# Mutating a nanobody against a Prevotellaceae four helix bundle protein

The surface this nanobody covered on its target, a four helix bundle protein from Prevotellaceae, was mostly helical, with charged, polar and hydrophobic side chains lying close together. All structures and binding effects described here were computed rather than measured.

Target sequence: MNDFYYKKLDAYKIAKEFTIYVYSLIRKFPPFEQYALCDQLRRATVSVPSNIAEGMGRMAIKERVHFLEISYASMTEALCQLDISESLGYITLEELQNAEEISDRLGRVMSGLRKSLNDKLNINQG

Starting nanobody: QVQLQESGGGLVQPGGSLRLSCAASGTTYLSPAMGWYRQAPGKERELVASIIRTSRTYYAESVEGRFTISRDNVKNTLYLQMNSLKPEDTAMYYCRDDVDRSWGQGTQVTVSS

In silico complex, binder last:
């Protein structure tokens, strides 16, 4: 049984890297944000690797693709919240750019994985 | 804290229809990713349908063409239109916020043969 299959994926490794980095930024947010912006940001950020892992545990290729799309949407939500955080002065422009760089690598790897899974669907149908 | 409440379940004859609703409270918006899951007696909970924002949908093979997921962001409500119901659709149906992975309480659907 390949219960740890997702840990070997580049998408998961980079998503974990993204999560760890964003959590390091959240520690610097003002206390009044802990149950507001920080709560939303933690949820969106943890959702990124979580949905990659959940998708790869699914047997149907279409389900795998769909959970990967959920992960991508969560990454975009987290980036939006980080952009707002930079404008509010909670993180620096450099910190935002670092998060964007990680997410750019993640997005490319997720897109490649999505294409690979969709190609398997076409072969199986064809 | 977001709370999800399903409704619209019931007893229906084979070939009938039901519309499930899931109302979200404790939030001003439905999560971007929402799903319907079901659990039949003695079986694992399975994904039935899912929607990202307004247009990106997924359906399990067993329900494709018969079920339609939709959302109303004004009413903060997720829907599942179930047509041509079969005894094998009998299950407890759960609404789920797929971003924060939180569950509703469930609504029973029983299709008697």
């Amino acid at each position: 049984m390949n219960d740890f299959y997702y840990k070997k994926l580049d998408a998961y490794k980079i998503a974990k890297e993204f999560t760890i980095y964003v959590y390091s930024l959240i520690r610097k947010f003002p206390p009044f944000e802990q149950y507001a912006l920080c709560d939303q940001l933690r949820r969106a950020t943890v959702s990124v690797p979580s949905n990659i892992a959940e998708g790869m545990g699914r047997m149907a290729i279409k389900e795998r693709v769909h959970f990967l799309e959920i992960s991508y949407a969560s990454m975009t939500e987290a980036l939006c919240q980080l952009d707002i955080s930079e404008s509010l002065g909670y993180i620096t422009l450099e910190e935002l750019q670092n998060a964007e760089e990680i997410s750019d690598r993640l997005g490319r790897v997720m897109s490649g994985l999505r294409k690979s899974l969709n190609d398997k669907l076409n072969i199986n149908q064809g | 804290q977001v709370q999800l409440q399903e409704s619209g379940g019931g007893l229906v004859q084979p070939g009938g229809s039901l519309r499930l609703s899931c109302a979200a409270s404790g939030t001003t918006y439905l999560s971007p990713a929402m799903g319907w899951y079901r659990q039949a007696p003695g079986k694992e909970r399975e994904l039935v349908a899912s929607i990202i924002r307004t247009s990106r949908t997924y359906y399990a093979e067993s329900v494709e063409g018969r079920f339609t997921i939709s959302r109303d962001n004004v009413k903060n409500t997720l829907y599942l239109q179930m047509n041509s119901l079969k005894p094998e659709d009998t299950a407890m149906y759960y609404c789920r916020d797929d971003v924060d992975r939180s569950w509703g309480q469930g609504t029973q659907v029983t299709v008697s043969s």

Numbering is sequential along each chain, with no antibody scheme applied. Each mutant was made from, and compared with, the best design so far, called the reference. Residues belong to the nanobody unless identified as the target's.

## Thr57→Lys

The predicted change in binding for Thr57→Lys was essentially nil. Neither side chain kept steady contact with the target from this CDR2 position, so the added charge had no evident partner. Neighbouring Tyr58 lost touch with target Lys62, and the reference stayed as it was.

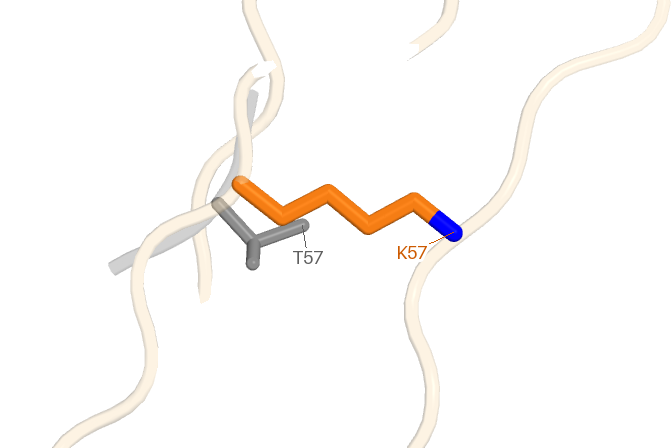
Thr57→Lys, with the old side chain gray and the new one orange; target residues, blue in other close-ups, are too distant to appear. Dashes in these pictures mark polar contacts in a single prediction; a bond that most other predictions lack is treated as absent in the text.

## Arg101→Glu

With Arg101→Glu in place, predicted binding was weaker than for the reference. This CDR3 arginine had formed a salt bridge with target Glu54, and the mutant could not be placed reliably. Setting one carboxylate against another probably turned attraction into repulsion.

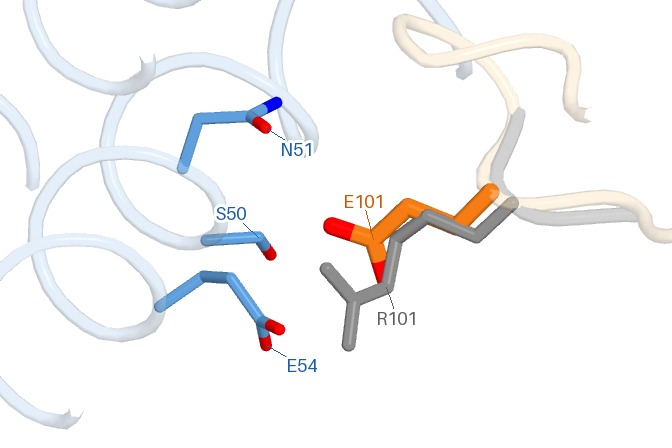
Arg101→Glu with target Ser50, Asn51 and Glu54.

## Asp100→Leu

The Asp100→Leu mutant's affinity was predicted to stay roughly level with the reference. In CDR3, aspartate had both rested against target Arg43 and formed a salt bridge with it. Leucine kept only the packing, suggesting that the charge pair was dispensable. Aspartate stayed.

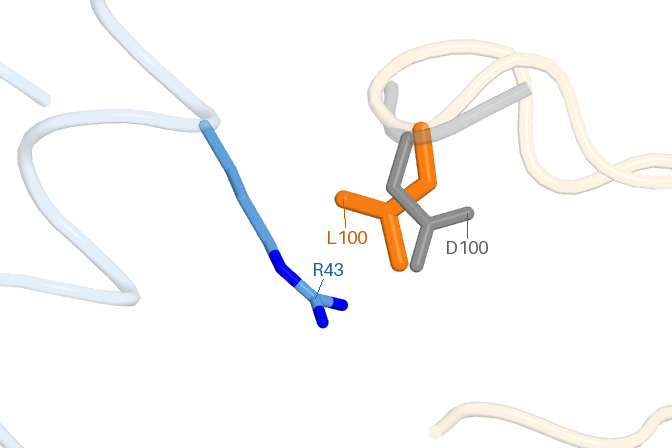
Asp100→Leu beside target Arg43.

## Ala33→Ile

Next came Ala33→Ile, which hurt modelled binding. The CDR1 alanine had sat against target Ile70, whereas the mutant had no dependable binding orientation. A branched side chain was probably too bulky for a space that suited a methyl group.

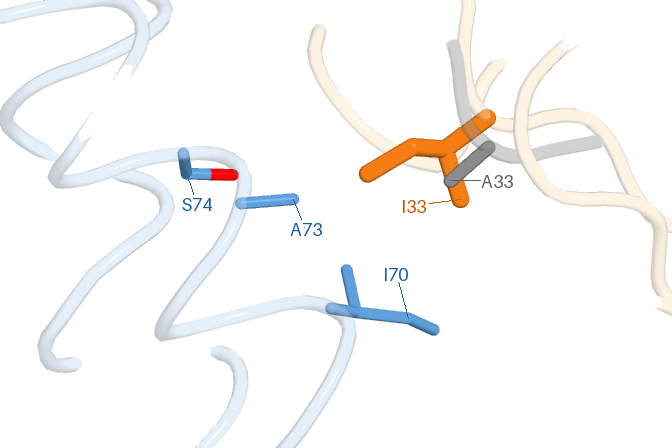
Ala33→Ile with target Ile70, Ala73 and Ser74.

## Arg96→Tyr

Against the reference, Arg96→Tyr lost on predicted affinity. Arg96, in CDR3, had also paired with target Glu54. Tyrosine cannot supply that positive charge, which may explain why the mutant's position on the target became uncertain.

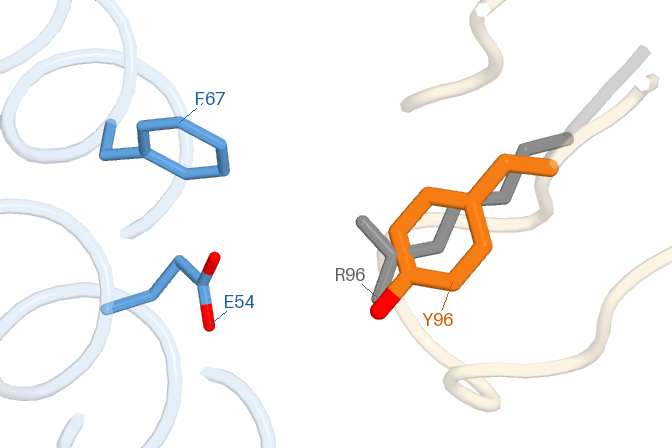
Arg96→Tyr with target Glu54 and Phe67.

## Arg96→Glu

For Arg96→Glu, the computed result was a decrease in binding. The arginine that bridged to target Glu54 was gone, and no convincing complex emerged. Repulsion may have contributed, although the tyrosine result suggested that losing arginine was costly in itself.

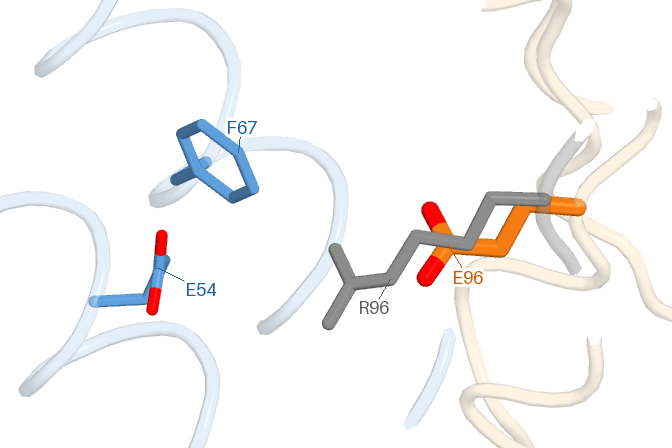
Arg96→Glu beside target Glu54 and Phe67.

## Arg101→Lys

With Arg101→Lys, modelled binding was stronger than for the reference. Lysine preserved the salt bridge to target Glu54 and added a hydrogen bond to target Asn51, while Asp97 gained a salt bridge to target Arg43. The compact ammonium group perhaps fitted this polar spot better than arginine's broad guanidinium. This mutant became the reference.

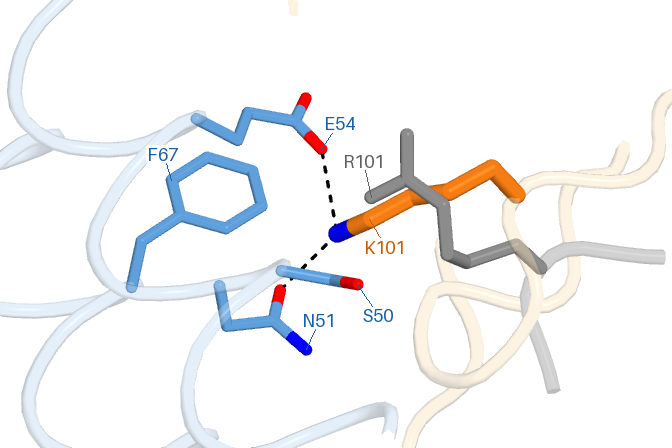
Arg101→Lys with target Ser50, Asn51, Glu54 and Phe67.

## Arg56→Asn

The Arg56→Asn mutant's affinity was predicted to rise above the reference, and the mutation was carried forward. Both the old and new CDR2 side chains merely grazed target Glu69, so the contacts did not explain the gain.

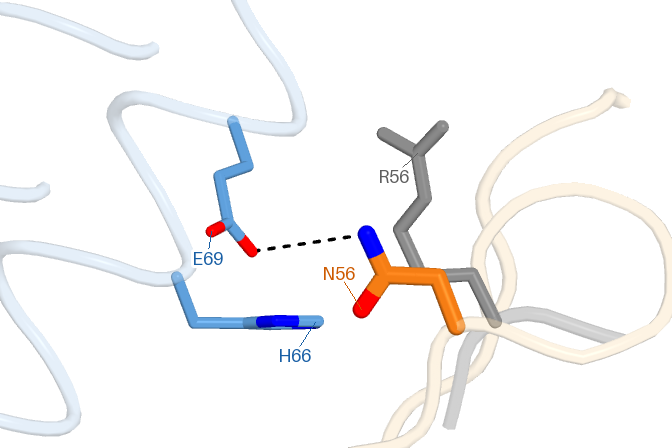
Arg56→Asn with target His66 and Glu69.

## Arg96→Thr

Then came Arg96→Thr, which hurt predicted binding badly. Arginine had paired with target Glu54 while lying near the like charge of target Arg58. With short, neutral threonine, the complex was poorly defined. Any relief from repulsion was apparently outweighed by losing the salt bridge.

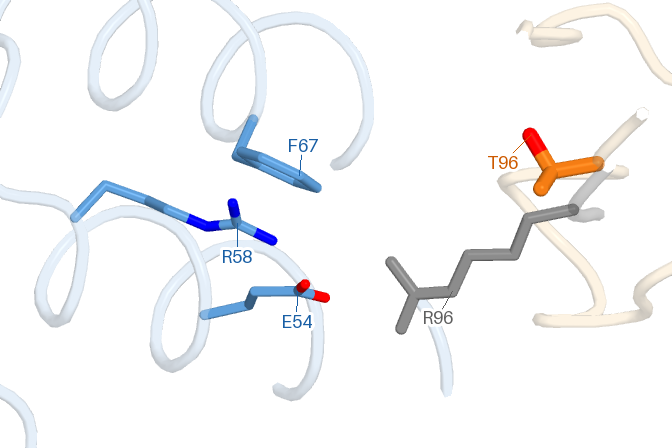
Arg96→Thr with target Glu54, Arg58 and Phe67.

## Lys101→Arg

Compared with the reference, the reversion Lys101→Arg lost on computed affinity. Arginine still bridged to target Glu54 and lay against it and target Ser50, but the hydrogen bond to target Asn51 disappeared. With charge unchanged, this again pointed to lysine's geometry as the advantage.

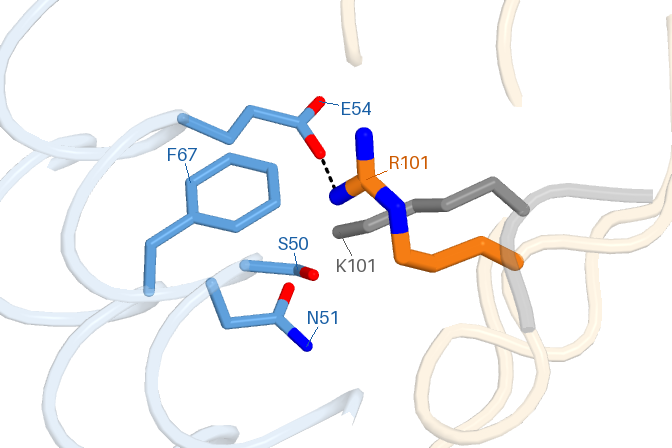
Lys101→Arg with target Ser50, Asn51, Glu54 and Phe67.

## Tyr58→Glu

The predicted effect of Tyr58→Glu was a large drop in binding. The CDR2 tyrosine had lain across target Lys62, Glu63 and His66, and without it no trustworthy placement was found. Glutamate probably sacrificed the ring's broad packing surface while bringing negative charge near target Glu63.

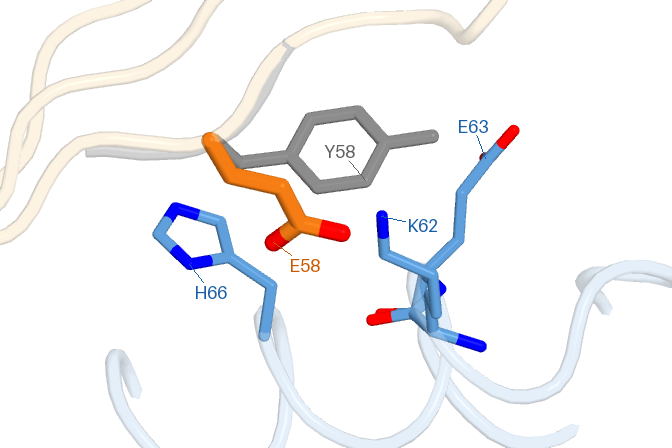
Tyr58→Glu, overlaid on the reference's pose, with target Lys62, Glu63 and His66.

## Ile52→Phe

With Ile52→Phe in place, computed binding was far weaker than for the reference. This CDR2 isoleucine had nestled against target His66, Glu69 and Ile70, but the mutant's binding mode was unresolved. Both residues are hydrophobic, so the ring's size and shape were the likely problem.

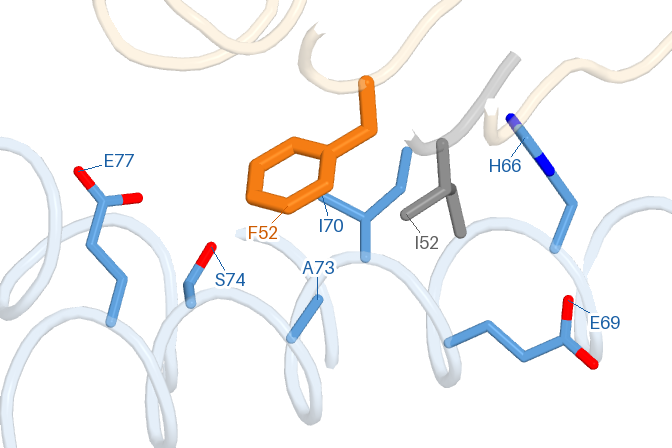
Ile52→Phe with target residues including His66, Glu69 and Ile70.

## Pro32→Ile

The Pro32→Ile mutant's expected affinity rose above the reference. In CDR1, proline had touched target Glu77; isoleucine kept that contact and reached target Ala73 too. Extra nonpolar packing plausibly helped, though removing proline may also have relaxed the loop. This became the new reference.

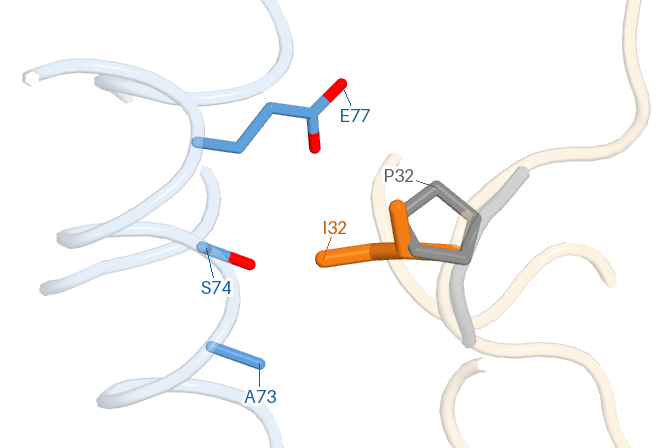
Pro32→Ile with target Ala73, Ser74 and Glu77.

## Ile32→Leu

As for Ile32→Leu, it left predicted binding about the same. Leucine covered target Ala73 and Glu77 as isoleucine had, suggesting that either branching pattern fitted. Salt bridges appeared from Arg53 to target Glu77 and from Asp97 to target Arg43, with no clear net benefit. Isoleucine was retained.

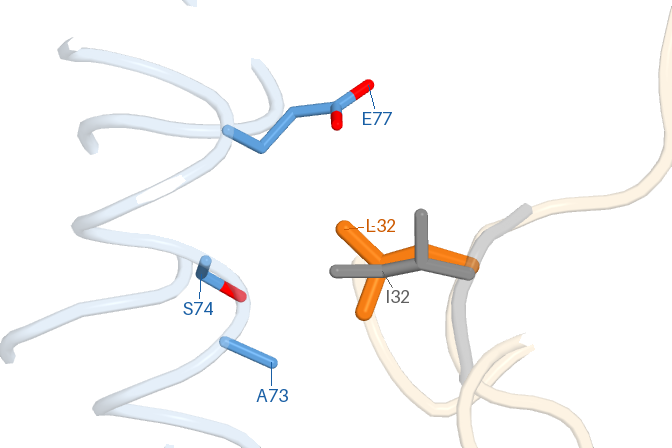
Ile32→Leu beside target Ala73, Ser74 and Glu77.

## Asp98→Tyr

Against the reference, Asp98→Tyr lost heavily on predicted affinity. This CDR3 position kept its backbone hydrogen bond to target Asn51 and its contact with target Ile70, and the ring additionally met target Phe67. Those contacts did not account for the loss; touching more of the target was no guarantee of improvement.

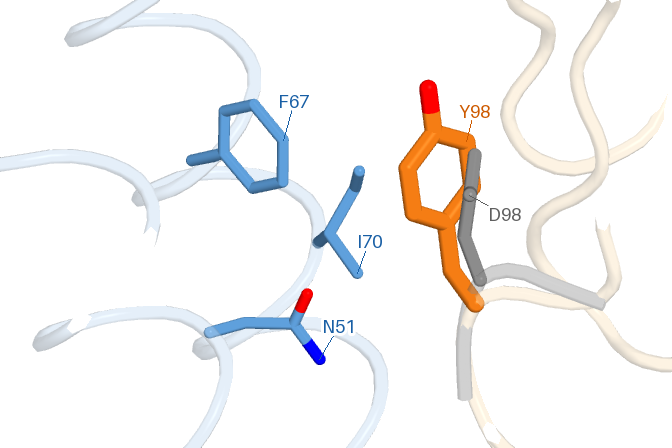
Asp98→Tyr with target Asn51, Phe67 and Ile70.

## Arg53→Tyr

For Arg53→Tyr, the modelled change in binding was a decrease. The CDR2 arginine had only brushed target Ala73 and Thr76, whereas tyrosine settled against that alanine. The contacts offered no clear cause, though a positive charge near target Glu77 may have been useful.

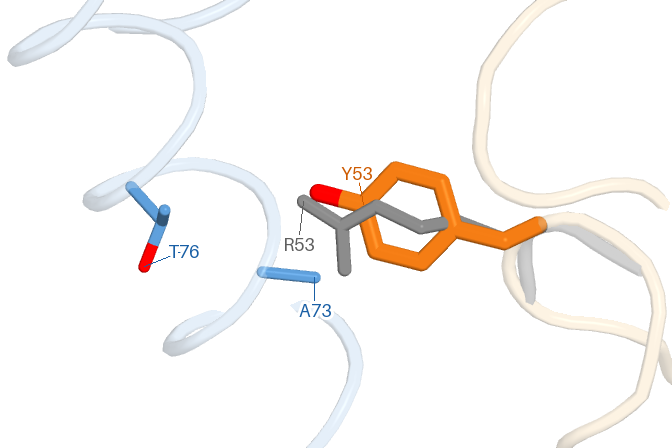
Arg53→Tyr with target Ala73 and Thr76.

## Lys101→Val

With Lys101→Val, predicted binding was far weaker than for the reference. The hydrogen bond to target Asn51 and the salt bridge to target Glu54 vanished, and valine made no lasting contact in their place. As with glutamate, the likely fault was the missing long, positively charged side chain.

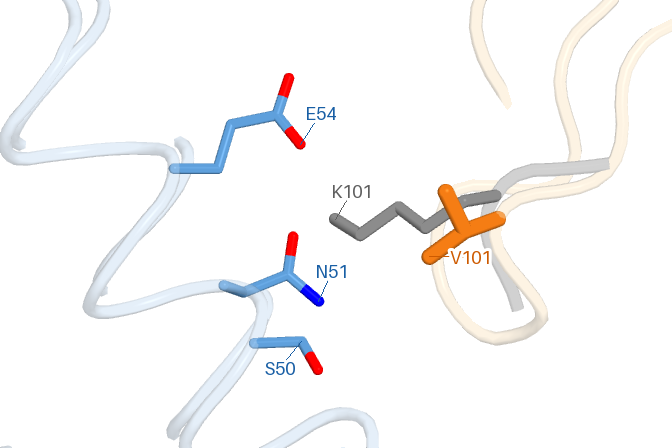
Lys101→Val with target Ser50, Asn51 and Glu54.

## Pro32→Ile, Arg56→Asn and Arg101→Lys together

The best design overall carried these three mutations. It was predicted to bind far better than the starting nanobody, and its interface was modelled with confidence.

Final sequence: QVQLQESGGGLVQPGGSLRLSCAASGTTYLSIAMGWYRQAPGKERELVASIIRTSNTYYAESVEGRFTISRDNVKNTLYLQMNSLKPEDTAMYYCRDDVDKSWGQGTQVTVSS

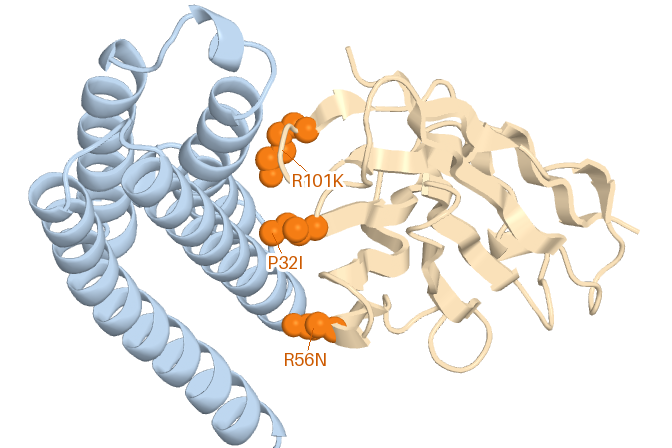
The final complex, with the target pale blue, the nanobody pale orange and the side chains that differ from the start as orange spheres.

## What this target wants from a binder

The predictions favored positive charge from CDR3 facing target Glu54. Arg96 outperformed tyrosine, glutamate and threonine, while position 101 did best with lysine, which also reached target Asn51. Acidic or neutral replacements lowered predicted binding at both positions.

Along the target stretch from Lys62 to Ile70, they favored a close fit: small Ala33, aliphatic Ile52 and aromatic Tyr58. Leu47 and the nanobody's Ser50 also contacted this stretch but were never varied. Beside target Ala73 and Glu77, position 32 suited isoleucine or leucine.

The models also preferred Asn56 and Arg53, for reasons the contacts left unclear, and tolerated lysine at 57 and leucine at 100. They argued against putting an acid in place of Tyr58, and against extra bulk around target Ile70, where enlarging position 33, 52 or 98 weakened predicted binding each time.